How does a small helical protein settle onto a surface where oily side chains lie among charged and polar loops? It has to cover the former without leaving the latter short of partners. That was the problem posed by our target, a DUF952 domain-containing protein from Actinomycetota.

The target sequence was: MGVVTIHHLALRADWDGALQAGEYRVSTLGRTLDEVGFIHCSRDMAQLRGVHAAFYTAVAEPLLVLDIAPAGLDVRVEDGFPHLYGPLPLSAVTAVRPFTP

The starting minibinder, 87 residues long, was: STIPEKMAILQEVVDYLAELMGGARGAQLKKAFENFKKEHPNATLDELAEARGILMYIYRANYLDFTPEQRERLERLLEEAKRLIAN

Structure prediction before any mutation:
């Protein structure tokens, strides 16, 4: 994964919870790391917008984009998406931005 | 294969996943895919591959809830979708 930023579409509430817990452990569509085995991420913003358009248009809760520095993390590209096998440390999150379609 | 044939195999995956998930989650998945089709009447291969990737994620997220027979059918459909989209 080199130094290229990857992204994750997160509910604001899940990010707020991660700030309390000290790490982020939520995957896509309301599933947890423990349930799925990885955190589903996007290689770029175009891919993230595709994830939103396909499966998040009915989600009313506020959404955030987590920008993630993948260096040192167990990121594997599977099915065309970067999957983080393990918790996301807060120190790897380089920006938190409101999601805009 | 043609774009409609690629879309049809993805529809089959969606319909079966939605049936197995049931309830609100199944209904949400079906509605999301209908919106995908409306917004991509001439879907590119990349868009189809990404949709398949999301369906693959949903399969893995619910894996323990499926019987061995259900897993076999979903895996066969998802692999066929991969082959059709690549072709």
């Amino acid at each position: 994964m080199g130094v290229v930023t990857i992204h994750h579409l997160a509910l604001r509430a899940d990010w707020d919870g991660a700030l309390q817990a000290g790490e982020y452990r939520v995957s896509t569509l309301g599933r947890t790391l423990d349930e799925v085995g990885f955190i589903h991420c996007s290689r770029d913003m175009a891919q993230l917008r595709g994830v939103h358009a396909a499966f998040y248009t009915a989600v009313a809760e506020p959404l955030l984009v987590l920008d993630i520095a993948p260096a040192g993390l167990d990121v594997r590209v599977e099915d065309g998406f970067p999957h983080l096998y393990g918790p996301l440390p807060l120190s790897a999150v380089t920006a938190v931005r409101p999601f805009t379609p | 294969s043609t774009i409609p044939e690629k879309m049809a195999i993805l529809q089959e995956v969606v319909d079966y996943l939605a049936e197995l998930m049931g309830g609100a989650r199944g209904a949400q998945l079906k509605k999301a895919f209908e919106n995908f089709k409306k917004e991509h009447p001439n879907a590119t291969l990349d868009e189809l591959a990404e949709a398949r990737g999301i369906l693959m994620y949903i399969y893995r997220a619910n894996y323990l809830d499926f019987t061995p027979e259900q897993r076999e059918r979903l895996e066969r459909l998802l692999e066929e979708a991969k082959r059709l989209i690549a072709n």

Nothing here was measured: all structures and binding effects were computational predictions.

We began with two changes in the binder's third helix, E50->T and R60->Y. E50 formed a salt bridge with target R43 and rested against F81. R60 lay against target F38, paired with E78 and hydrogen-bonded to Y85. Together the changes were predicted to be very harmful. No reliable bound arrangement emerged. Losing the salt bridges may have mattered, but this step could not separate the two changes.

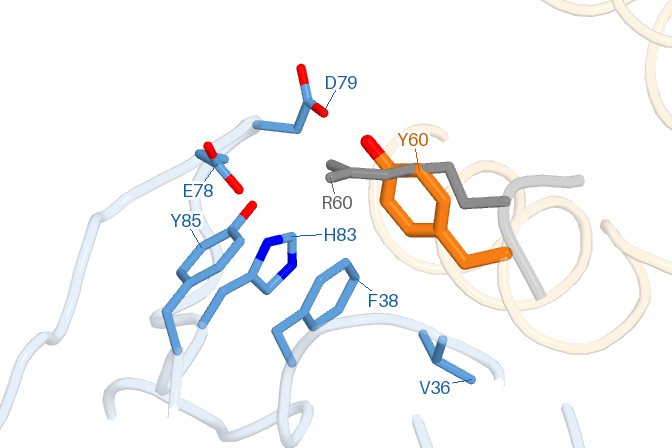
R60->Y near target F38, E78 and Y85, with the old side chain gray, the new one orange and target residues blue. Only one of the repeated predictions is pictured each time, with dashes for its possible hydrogen bonds; some don't hold up in repeat predictions, and the text doesn't count them.

Next came Y57->I, in the same helix. The tyrosine hydrogen-bonded to target S27 and the T28 backbone, and also touched L29, V36, F38 and H40. The result was a poorer predicted binder. Isoleucine contacted target R31, V36, F38 and H40, but the binder shifted, and its E50 lost the bridge to target R43. The tyrosine's reach and hydrogen bonds probably helped position the helix.

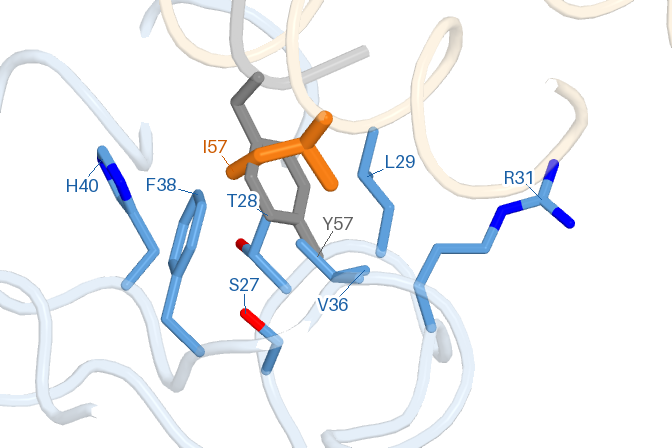
Y57->I among target S27, T28, F38 and H40.

R52->Y replaced a third-helix arginine that formed a salt bridge with target D79. This was predicted to be helpful, and the variant became the current lead. The tyrosine only grazed D79, but contacts appeared elsewhere: binder R25 met target L29, binder E50 hydrogen-bonded to target Q47, and binder I54 met target A54. The benefit may therefore have come from how the whole binder sat.

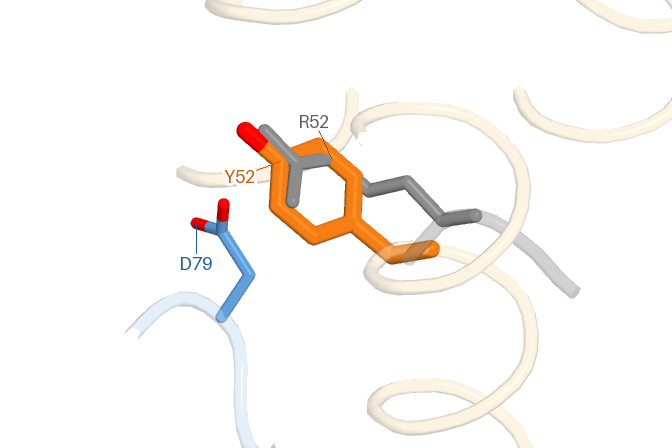
R52->Y beside target D79.

On that background, E50->D shortened the acid that paired with target R43 and both touched and hydrogen-bonded to Q47. This gave a better predicted binder and was carried forward. Aspartate kept those interactions, while binder Y57 picked up contact with target V36. A shorter side chain may give up less freedom on binding, though the contacts did not settle the reason.

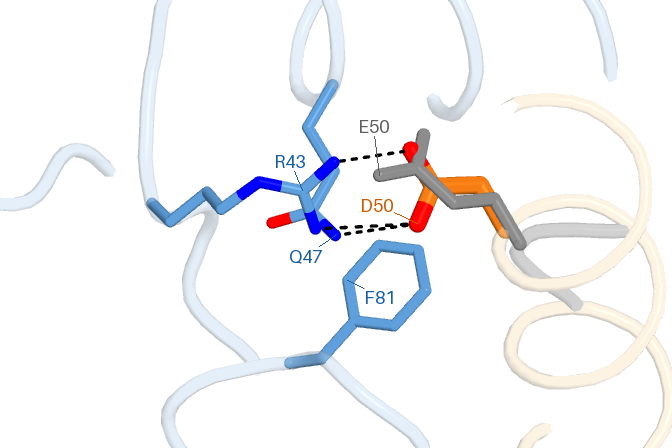
E50->D with target R43, Q47 and F81.

G53->N added a side chain where the third helix just brushed target D79 and F81. The predicted effect was severely harmful. The binder could no longer be placed with confidence, perhaps because glycine had allowed a close approach that asparagine blocked.

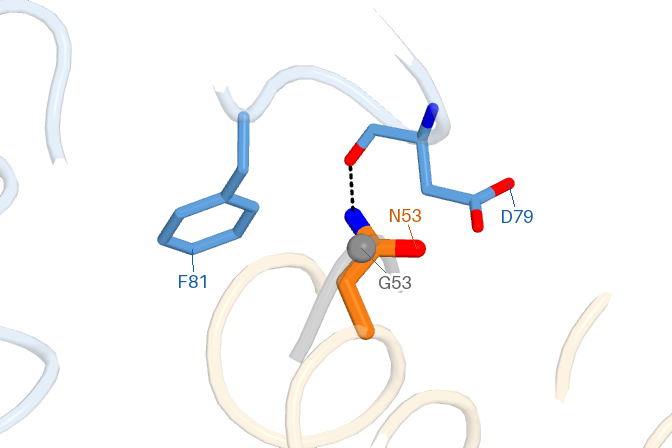
G53->N near target D79 and F81.

G53->R put a positive charge at that same glycine, beside the target's acidic D79 and aromatic F81. It made a far poorer predicted binder, again without a dependable complex. Since neutral and charged replacements both suffered, lack of room seemed the likeliest explanation.

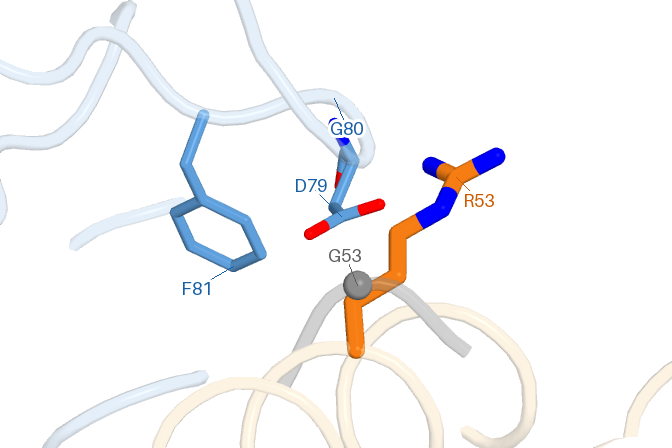
G53->R near target D79, G80 and F81.

In the binder's second helix, Q28->I replaced a glutamine that hydrogen-bonded to the backbone of target F55. It was predicted to be harmless but, like any neutral change, was not kept. Isoleucine merely skimmed target A53, A54, T57 and A58, and binder A32 lost touch with A54. That hydrogen bond was apparently dispensable.

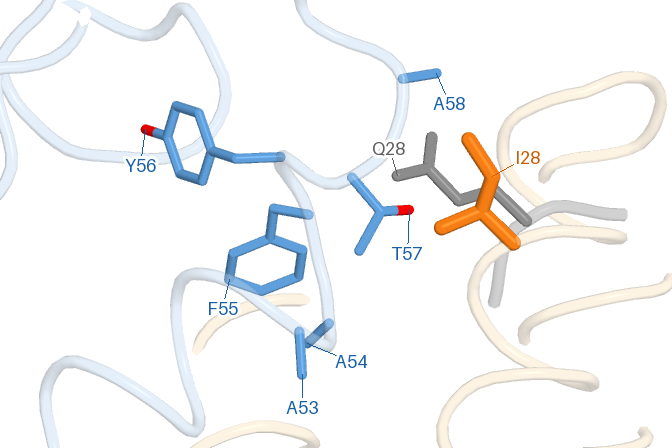
Q28->I alongside target A54, F55, T57 and A58.

Then R60->Y was tried alone, removing the arginine that engaged target F38, E78 and Y85. Predicted binding was about unchanged. Tyrosine still leaned on F38 and found a hydrogen bond to target D79, plausibly compensating, although binder R25 left target L29. This cast suspicion on E50->T, or the combination, in the opening step, with the caution that the current lead had since changed.

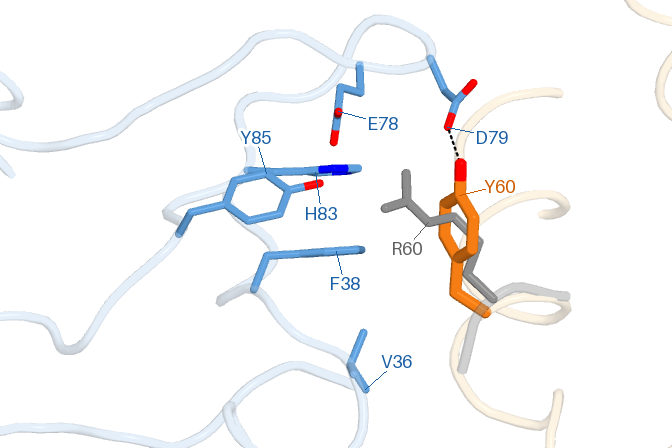
R60->Y with target F38, E78, D79 and Y85.

N62->E put an acid in the third helix where asparagine hydrogen-bonded to target R31. The prediction was neutral. Glutamate made a salt bridge with R31 and binder Q28 gained a hydrogen bond to target T57, but the backbone of binder A61 lost its bond to R31. Gains and losses may have cancelled.

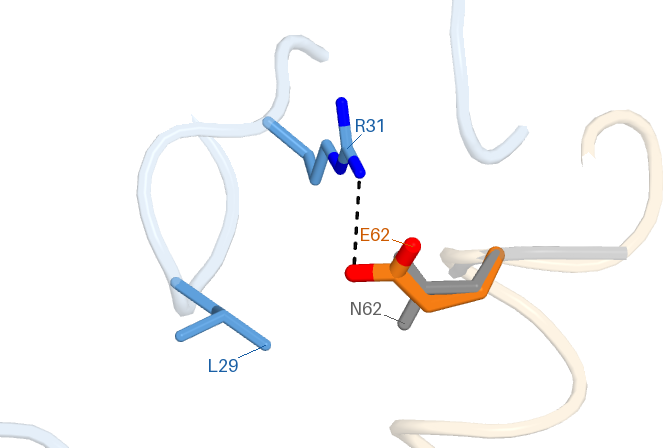
N62->E beside target L29 and R31.

Y57->N exchanged a ring for a small amide. In the current lead, this tyrosine hydrogen-bonded to target S27 and the T28 backbone, and nestled among T28, V36, F38, H40 and F55. The variant was a much poorer predicted binder. Asparagine bonded to T28 and touched F38 and H40, but missed S27, V36 and F55. Taken with the isoleucine result, this suggested that neither polarity nor greasiness alone could replace a large ring tipped with a hydroxyl.

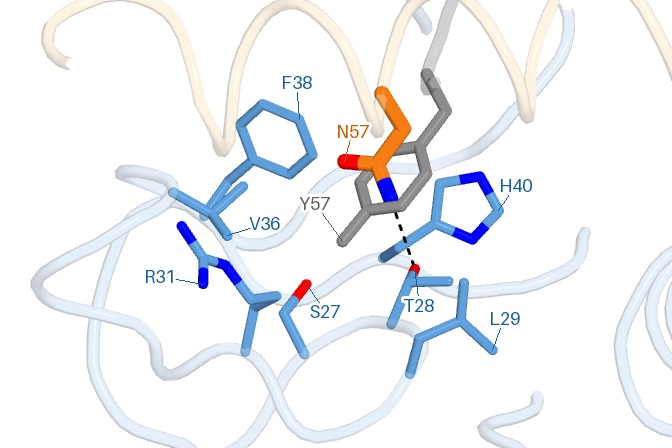
Y57->N among target S27, T28, V36, F38 and H40.

Q28->F placed an aromatic ring where glutamine bonded to the target's F55 backbone. The change was predicted to be harmless. Phenylalanine lay against F55, while binder R25 lost target L29 and binder D65 lost its salt bridge with target R31. Nonpolar contact perhaps made up the difference.

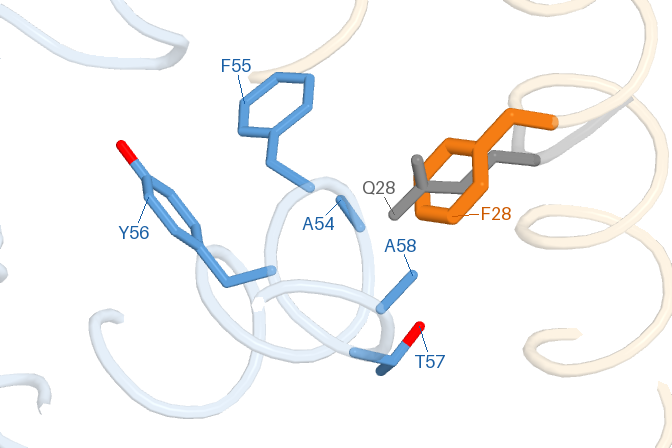
Q28->F alongside target A54, F55 and Y56.

N62->H replaced the asparagine bonded to target R31 with a polar ring. Predicted binding held level. Histidine kept the hydrogen bond, suggesting that several kinds of acceptor could serve this arginine.

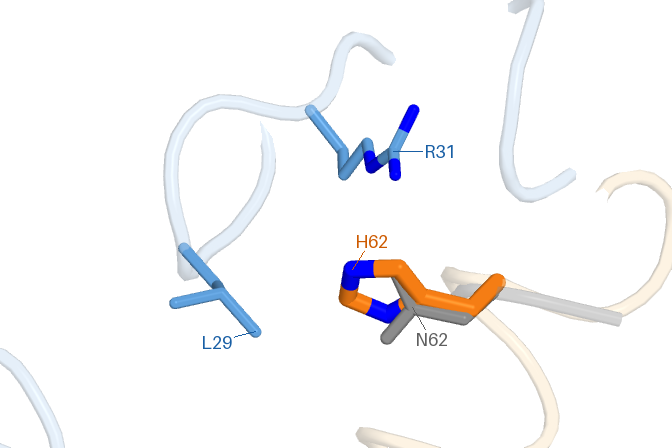
N62->H beside target L29 and R31.

R25->S trimmed a second-helix arginine that touched target L29 and sat near the similarly charged R31. This was neither a better nor a poorer predicted binder. Serine made no lasting contact, so any relief from repulsion may have been offset by lost packing.

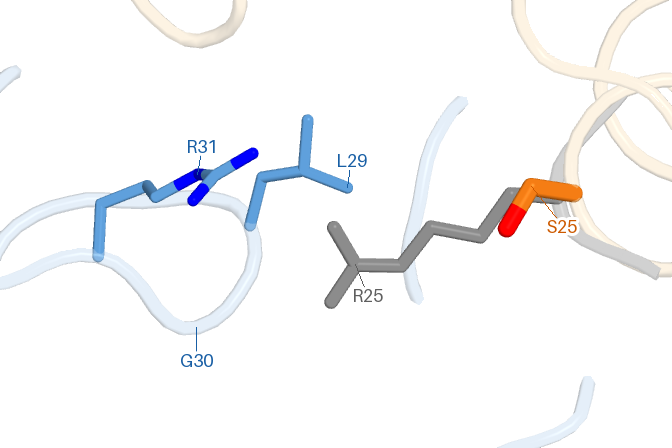
R25->S near target L29, G30 and R31.

M56->H changed a third-helix methionine resting against target D79. It was computed to be harmless. Histidine kept that contact and added a hydrogen bond, while binder Y57 lost touch with target V36. A new hydrogen bond often just replaces one to water, which might explain the lack of gain.

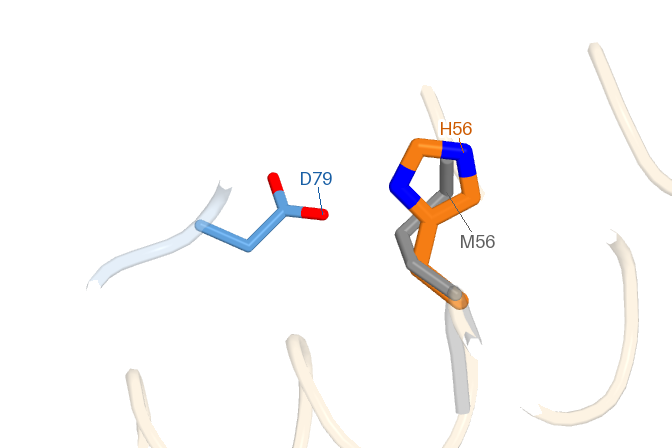
M56->H beside target D79.

I58->V and L64->P came together in the third helix. I58 touched target F55, whereas L64 had no regular partner on the target. The pair was predicted to be helpful and joined Y52 and D50 in the current lead. Valine still touched F55, proline made no persistent contact, and binder R25 lost target L29. These contacts did not explain the gain, and neither change could be credited alone.

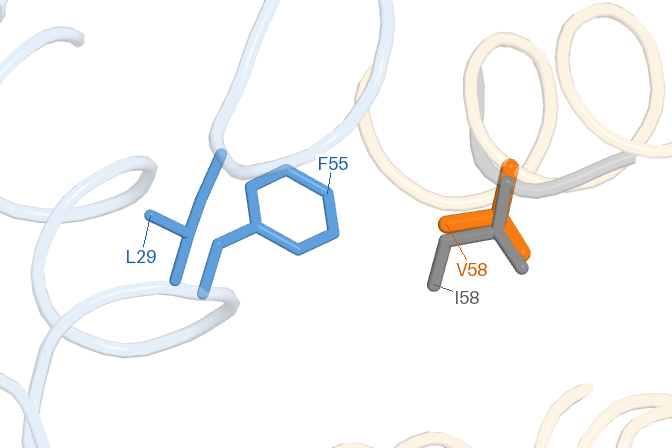
I58->V with target L29 and F55.

Another step combined D50->L and Y57->R. The aspartate paired with target R43, bonded to Q47 and touched F81. The tyrosine bonded to target S27 and T28 and lay against F38, H40 and F55. This was a far poorer predicted binder, with no trustworthy bound structure, so the current lead stood. Losing either set of interactions could have been responsible.

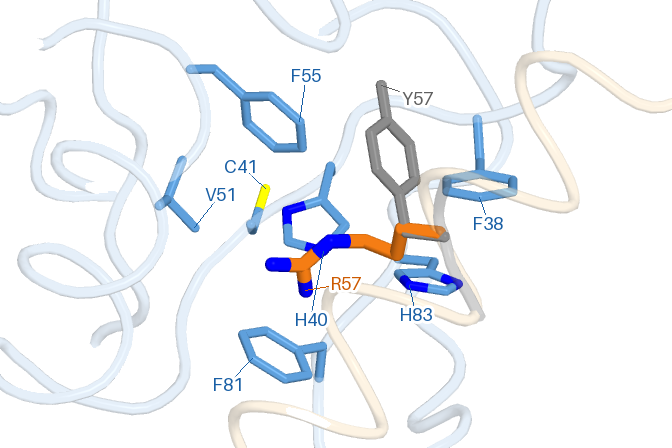
Y57->R, laid onto the earlier design's pose, near target F38, H40, F55 and F81.

The best design thus carried E50->D, R52->Y, I58->V and L64->P. It was a far better predicted binder than the start, with a confidently modelled interface.

Its sequence was: STIPEKMAILQEVVDYLAELMGGARGAQLKKAFENFKKEHPNATLDELADAYGILMYVYRANYPDFTPEQRERLERLLEEAKRLIAN

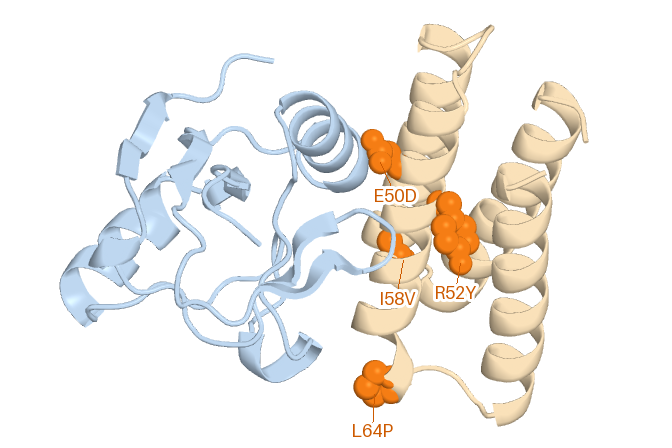
The whole final complex, with the target pale blue, the binder pale orange and side chains that differ from the start as orange spheres.

So what did this target want? The predictions favored an interface carried by the binder's third helix. They favored tyrosine at 57, lying against target F38, H40 and F55 while bonding to S27 and T28, and a short acid at 50, facing target R43 and Q47. They preferred glycine at binder position 53, and tyrosine over arginine at 52. Nonpolar binder residues I54 and V58 covered target F55, although I54 was never varied and V58 arrived only with P64.

Binder positions 25, 28, 56, 60 and 62 tolerated the replacements tried, and a new salt bridge or hydrogen bond there brought no predicted gain. What the predictions argued against was adding a side chain at 53, giving up the tyrosine at 57 and, less certainly because it happened only in paired changes, removing the acid at 50.